# Side-chain replacements in a minibinder for a Paenibacillus YopX domain protein

The target is a YopX protein domain-containing protein from Paenibacillus.

Target sequence: MSFTVDQIVHKIDKPFLYVDYNELIEEDIIMLSKIDIKNDYFGVPVSLCEGLEVVGFQKDEDIDGTRDDIIVEGVCILNKTGYFNHVKWVLKIDDKGIRYMSDFLEKGW

Starting binder sequence: HLNEEEKERLRQLIVEAAQLVEETVGQLEADLEKAVEAVRNSGDYGEEEKQEIITSLQYSVILQIGNLRFNLFKFEHHANKLIAQ

Modelled complex:
């Protein structure tokens, strides 16, 4: 059974923005964009600003090849970590953390 | 499909993996500090070149730590799914 962001993207009134979880730079901070515009799940450009609530996502698969995507909820903030200064915007992940879609759907969104 | 002995072994591996990641993060941070100090004390580089080297070392170690944390997250998820079956 697949658990994909497709199942919730029309139900949550926040932009869905791709993130690469290999770009975690602090436990709760992930790189978001070098510039003020990032395309969402639908390919629509989103203007980034401090405090914008977003859903970050990346496609992933279970060991059997079944889709189980990875999501976070959080806010877009300026990069003030002192590292990777070319990355202007980061996603500050909320206290629910990084979750697989299978866990997200079970425990509520 | 795991039997109960295999499930228990996997539960132990989850604990051991989490401990190993914590230890490795600590070692990487310590090694970074030593490497930065060595660069700062080197007579082989100008100050601008030292800063470029230090920045590159910091970025590499920070991303390695992030990758370890993310890989542990994925391992714990997949292992717990196997245990739950």
């Amino acid at each position: 059974m697949s658990f994909t962001v497709d199942q919730i993207v029309h139900k949550i009134d926040k932009p869905f923005l791709y993130v690469d979880y290999n770009e975690l730079i602090e436990e709760d901070i992930i790189m978001l964009s070098k510039i003020d515009i990032k395309n969402d799940y639908f390919g629509v450009p989103v203007s980034l600003c401090e405090g914008l609530e977003v859903v970050g996502f990346q496609k992933d698969e279970d060991i059997d090849g079944t889709r189980d995507d990875i999501i976070v909820e959080g806010v877009c903030i300026l990069n003030k970590t002192g590292y990777f200064n070319h990355v202007k915007w980061v996603l500050k992940i909320d206290d629910k953390g990084i979750r697989y879609m299978s866990d997200f759907l079970e425990k509520g969104w | 499909h795991l039997n109960e002995e295999e499930k228990e072994r996997l539960r132990q591996l989850i604990v051991e993996a989490a401990q190993l990641v914590e230890e490795t993060v600590g070692q990487l941070e310590a090694d970074l500090e030593k490497a930065v100090e060595a660069v700062r004390n080197s007579g082989d580089y100008g100050e601008e070149e030292k800063q470029e080297i230090i920045t590159s070392l910091q970025y590499s170690v920070i991303l390695q730590i992030g990758n370890l944390r993310f890989n542990l997250f994925k391992f714990e998820h997949h292992a717990n799914k196997l245990i739950a079956q």

Every structure and every effect on binding described here comes from computation, not from experiment.

1. With I62M, modelled binding moves sharply downward relative to the parent sequence. The binder's I62, in its second helix, rests against the target's I25, Y83 and F84, whereas methionine keeps only F84. Binder L63 also shifts from target F84 to E23. A compact, branched side chain appears to fit this hydrophobic patch better than a flexible, linear one.

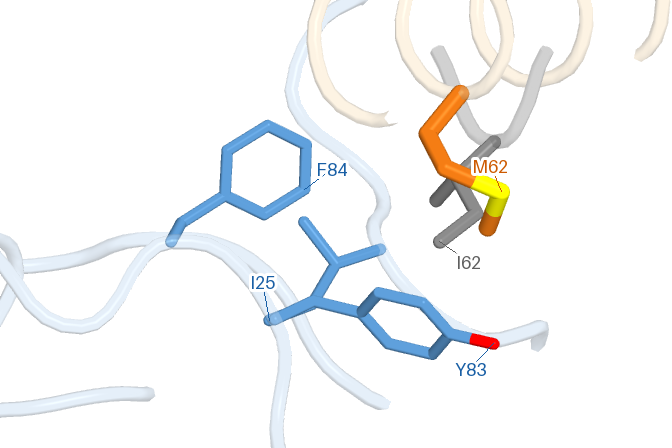
I62M beside target I25, Y83 and F84, with the old side chain in gray, the new one in orange and target residues in blue. Here and below, any dashes link polar atoms that lie close in one sampled model; the discussion ignores those that don't recur across predictions.

2. R69K with K81R is predicted to be neutral for binding. Lysine at 69 gives up arginine's contact with target E27, while arginine at 81 preserves the salt bridge to target D62. Binder H77 loses its hydrogen bond to target D103. Unless the two replacements offset each other, neither lost contact seems to matter much.

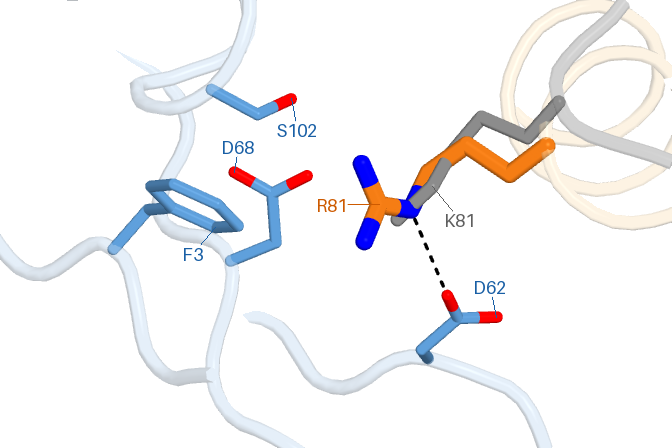
K81R with target F3, D62, D68 and S102.

3. In a word, the forecast for K81Y is neutral. Tyrosine cannot form lysine's salt bridge with target D62, but it still lies against that residue and adds a hydrogen bond to target D64. Binder H77 trades target D103 for D62. These acidic residues seem to accept a hydrogen-bond donor in place of a positive charge.

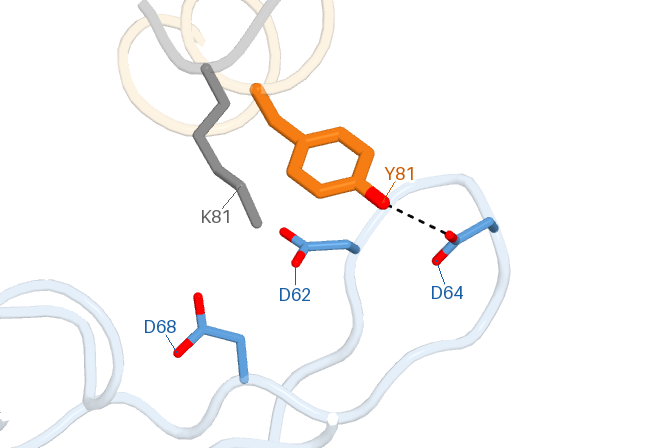
K81Y with target D62, D64 and D68.

4. For K74N with K81F, the computed verdict is strongly unfavorable. K74 only grazes target D60 and Y100, and asparagine makes a hydrogen bond to Y100. Phenylalanine at 81 loses the D62 salt bridge and merely brushes target D64. Binder F73 also leaves target I70, and H77 leaves D103. Removing two positive charges near acidic residues, with no hydroxyl at 81 to compensate, may explain the loss, though neither replacement is tested alone.

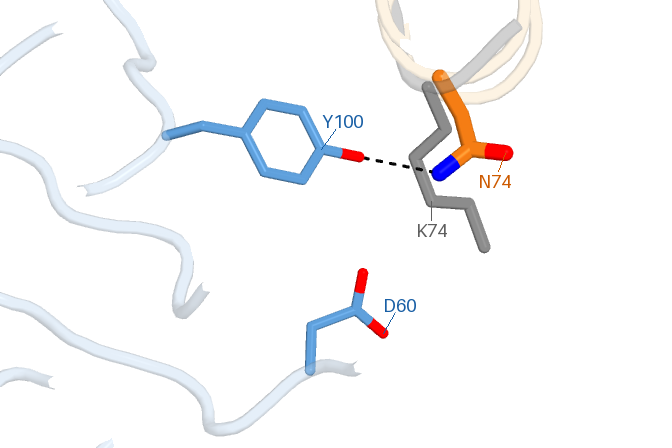
K74N with target D60 and Y100.

5. The short version for F73Y is that binding is likely worse. The binder's phenylalanine lies against target I70, I98, R99 and Y100. Tyrosine forms hydrogen bonds to the backbone of I98 and Y100 but loses I70 and R99. Gains elsewhere, including a salt bridge from binder K81 to target D68, do not make up the difference. Satisfying the hydroxyl may pull the ring out of its preferred seat.

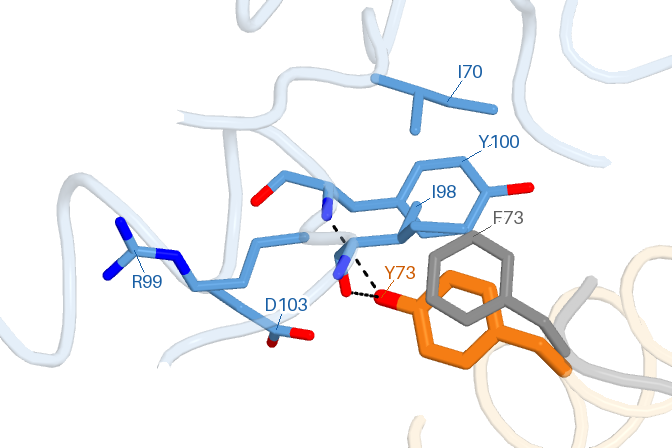
F73Y with target I70, I98, R99, Y100 and D103.

6. According to the model, L63V lowers binding relative to the parent sequence. Both leucine and valine touch target F84, so the contacts alone do not explain the result. Valine is shorter and less suited to a helix, and either property could contribute.

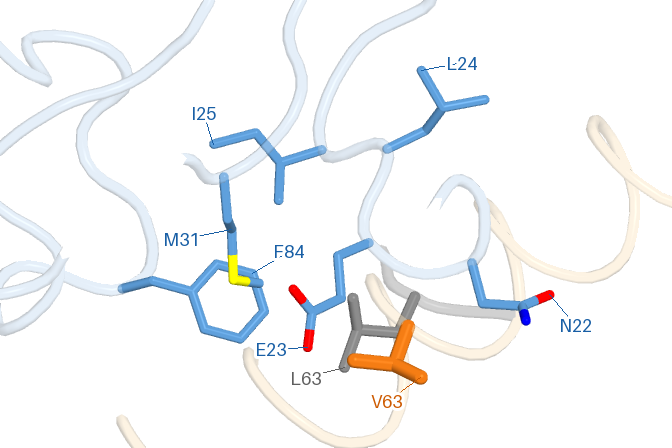
L63V with target N22, E23, L24, I25, M31 and F84.

7. L63F is predicted to be unfavorable for binding. The ring keeps leucine's contact with target F84 and also reaches target E23 and M31, while binder H77 loses its bond to D103. The added contacts bring no benefit. With a smaller and a larger side chain both faring worse, the site probably favors leucine's particular shape.

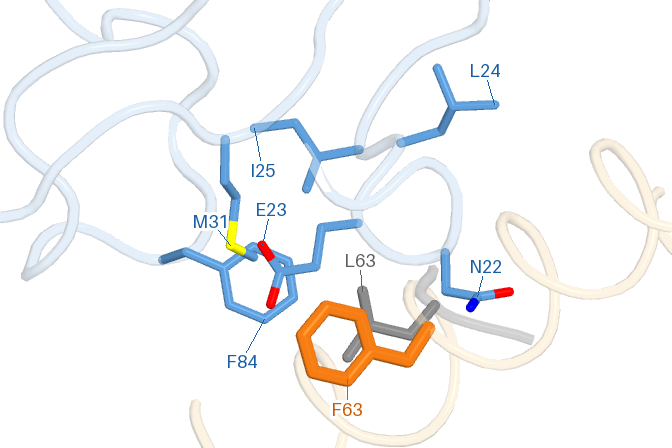
L63F with target N22, E23, L24, I25, M31 and F84.

8. The prediction for I62L can be summed up as much worse. Leucine retains target Y83 and F84 but, like methionine, loses I25. Binder N67 and F70 gain contacts with target N22, and H77 loses D103. Since leucine and isoleucine are isomers, shape is the likely cause: branching next to the backbone may be what places the side chain against I25.

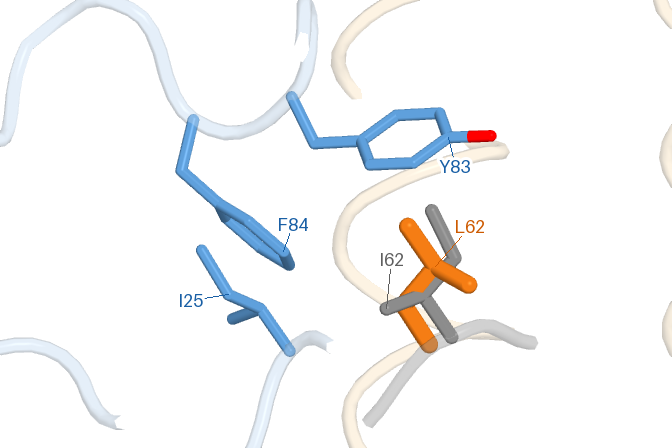
I62L with target I25, Y83 and F84.

9. Turning to L63K with F73M, the modelled verdict is strongly unfavorable. Lysine at 63 still touches target F84 and adds a salt bridge to target E23. Methionine at 73 keeps target I70, I98 and Y100 but loses R99, and binder H78 gains a hydrogen bond to target D62. Placing a charge beside F84 and removing a flat ring beside Y100 are both plausible costs, but their shares cannot be separated.

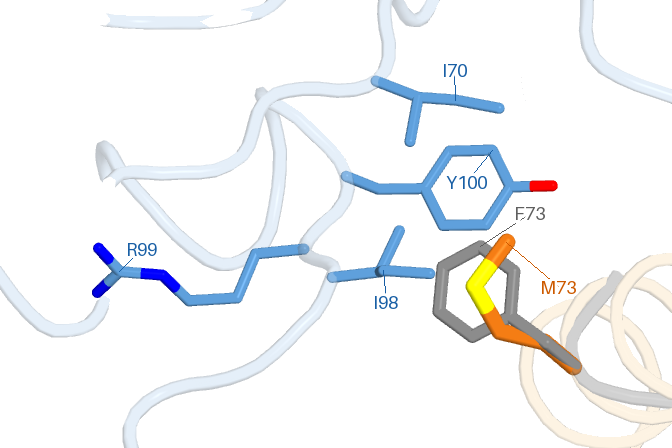
F73M with target I70, I98, R99 and Y100.

10. In short, Q58V with N67S is expected to leave binding about the same. Valine lies against target Y83 as glutamine does, and serine forms a hydrogen bond to target N22, which asparagine only skims. Binder H77 again loses D103. Both positions appear more forgiving than the neighboring 62 and 63.

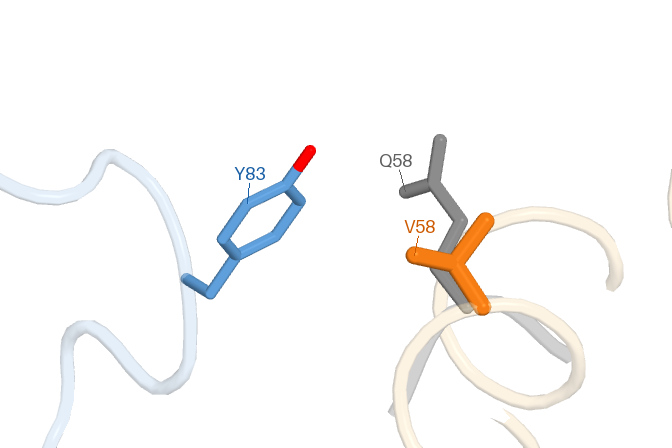
Q58V with target Y83.

11. With H77M and K81R, computed binding moves downward. Methionine keeps histidine's contact with target Y100 but forfeits the hydrogen bonds to target D68 and D103. Arginine at 81 forms salt bridges to target D62 and D68 and a hydrogen bond to S102, and binder K74 pairs with target D60. Because K81R is tolerated in variant 2, suspicion falls on H77M, although it is not isolated. The D103 bond also disappears in neutral variants, so D68 may be the more valuable partner.

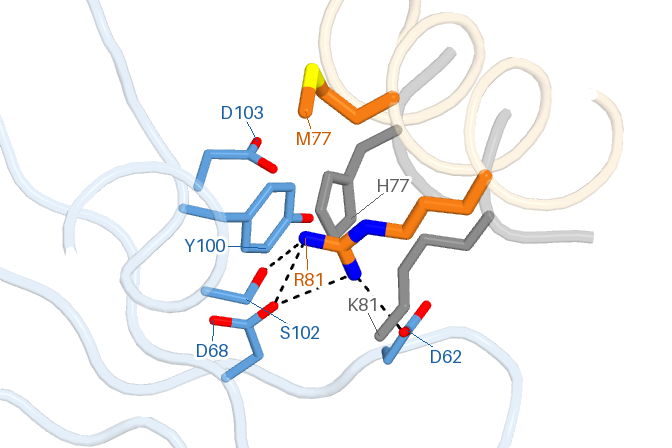
K81R and H77M with target D62, D68, Y100, S102 and D103.

12. Y59E is predicted to be favorable for binding, and this variant becomes the parent sequence. Glutamate does what tyrosine did, lying against target Y83 and F84 and hydrogen bonding to the F84 backbone. Farther along the helix, binder K81 gains a salt bridge to target D68. That bridge also appears in the unfavorable F73Y variant, so the contacts do not clearly explain the gain. They do suggest that position 59 needs no aromatic ring.

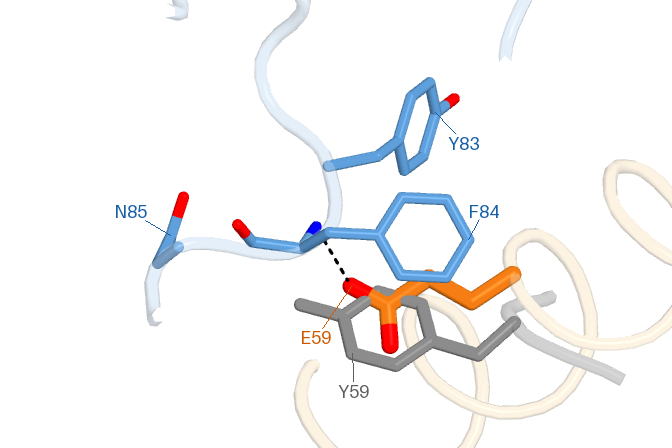
Y59E with target Y83, F84 and N85.

13. In a word, the prediction for F73N with H77W, against the new parent sequence, is worse. Asparagine makes no lasting contact where phenylalanine touched target I70, I98, R99 and Y100. Tryptophan lies against target D68 and Y100 but lacks histidine's hydrogen bond to D68. Binder K81 loses its bridge to D68, while K74 gains one to D60. Added bulk at 77 apparently cannot make up for the lost packing and polar contacts.

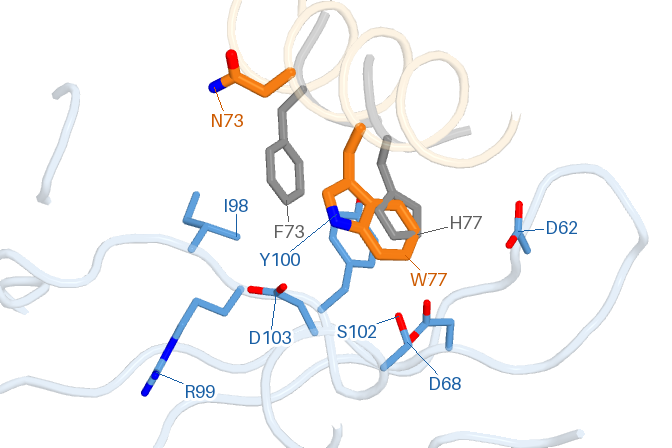
H77W and F73N with target D62, D68, I98, R99, Y100, S102 and D103.

14. For F73S with K81E, the computed verdict is unfavorable. Serine gives up the ring's packing and only grazes target Y100. Glutamate at 81 forms a hydrogen bond to target S102, but in place of salt bridges to D62 and D68 it puts a negative charge near target D68 and D103. Binder K74 gains target D60 and E61, while H78 and L82 leave target I63. Lost packing and charge repulsion could both contribute.

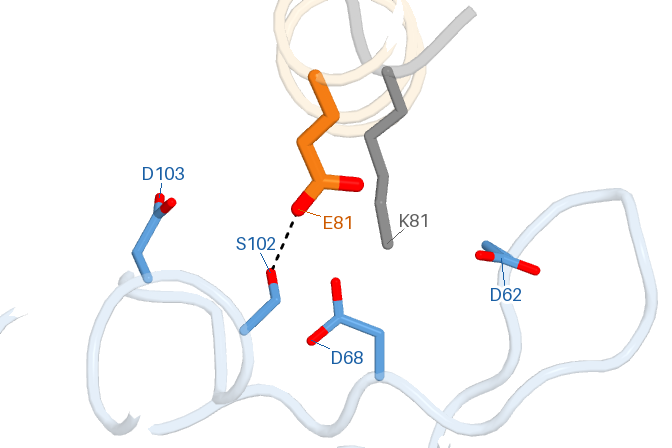
K81E with target D62, D68, S102 and D103.

15. The short version for I62V with F70Y is that binding is likely weaker. Valine, branched like isoleucine, keeps target I25, Y83 and F84. Tyrosine at 70 keeps target Y21 and I70, adds N22, and forms a hydrogen bond to the target's Q58. The contacts offer no clear cause, and either the smaller side chain or the added hydroxyl could be responsible. The decline is milder than with I62M or I62L, consistent with a role for I25.

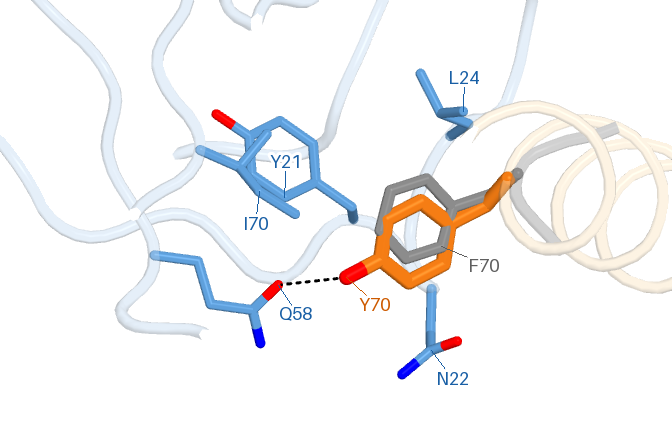
F70Y with target Y21, N22, L24, Q58 and I70.

16. With G66L and H78K, modelled binding moves upward, and both replacements are kept. Glycine at 66 scarcely reaches target L24, whereas leucine lies along target L24, I25, E26 and E27. Histidine at 78 touches target D62 and I63; lysine keeps I63 and adds a salt bridge to D60 and a hydrogen bond to the E61 backbone. Binder F70 gains target I98, while F73 loses I70 and R99. Filling a gap, steadying the helix and complementing an acidic loop may all help, but neither replacement can be credited alone.

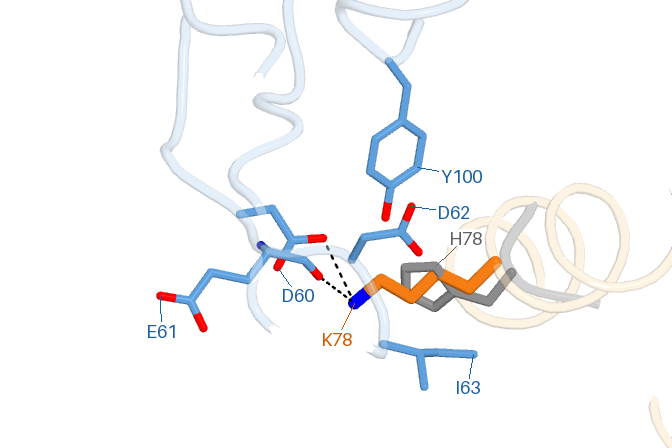
H78K with target D60, E61, D62, I63 and Y100.

The best design overall carries Y59E, G66L and H78K. It is predicted to bind far better than the starting design, and its interface is modelled with confidence.

Final binder sequence: HLNEEEKERLRQLIVEAAQLVEETVGQLEADLEKAVEAVRNSGDYGEEEKQEIITSLQESVILQILNLRFNLFKFEHKANKLIAQ

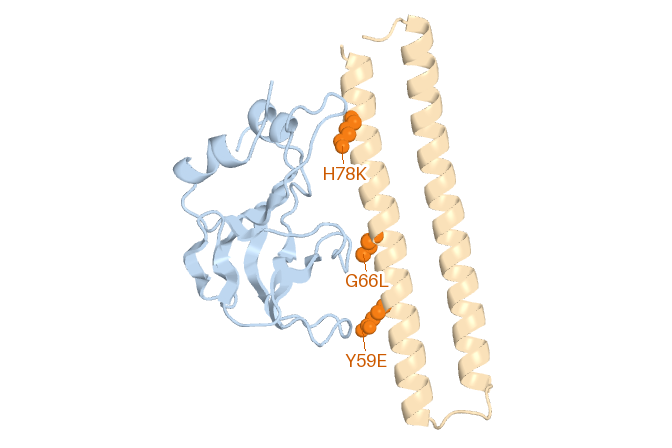
The final complex, with the target in pale blue, the binder in pale orange and the side chains that differ from the start as orange spheres.

The predictions favor a binder that lays one helix across the target's hydrophobic patches and its acidic loop. At target I25, Y83 and F84, they favor isoleucine at binder position 62 and leucine at 63, where even conservative replacements fare worse. Glutamate is preferred to tyrosine at 59, and positions 58 and 67 appear tolerant. The best design also has leucine at 66, covering target L24 through E27. Phenylalanines at 70 and 73 meet target Y21, I70, I98 and Y100, and every variant that changes either ring is predicted to bind less well.

Near target D60, D62 and D68, the predictions favor positive charges and hydrogen-bond donors: lysine at 74 and 78, histidine at 77, and lysine, arginine or tyrosine at 81, although much of this evidence comes from paired replacements. They argue against altering the branching at 62, resizing the side chain at 63, putting a polar group at 73 or bringing a negative charge to 81. Extra polar contacts seldom appear to repay a poorer hydrophobic fit.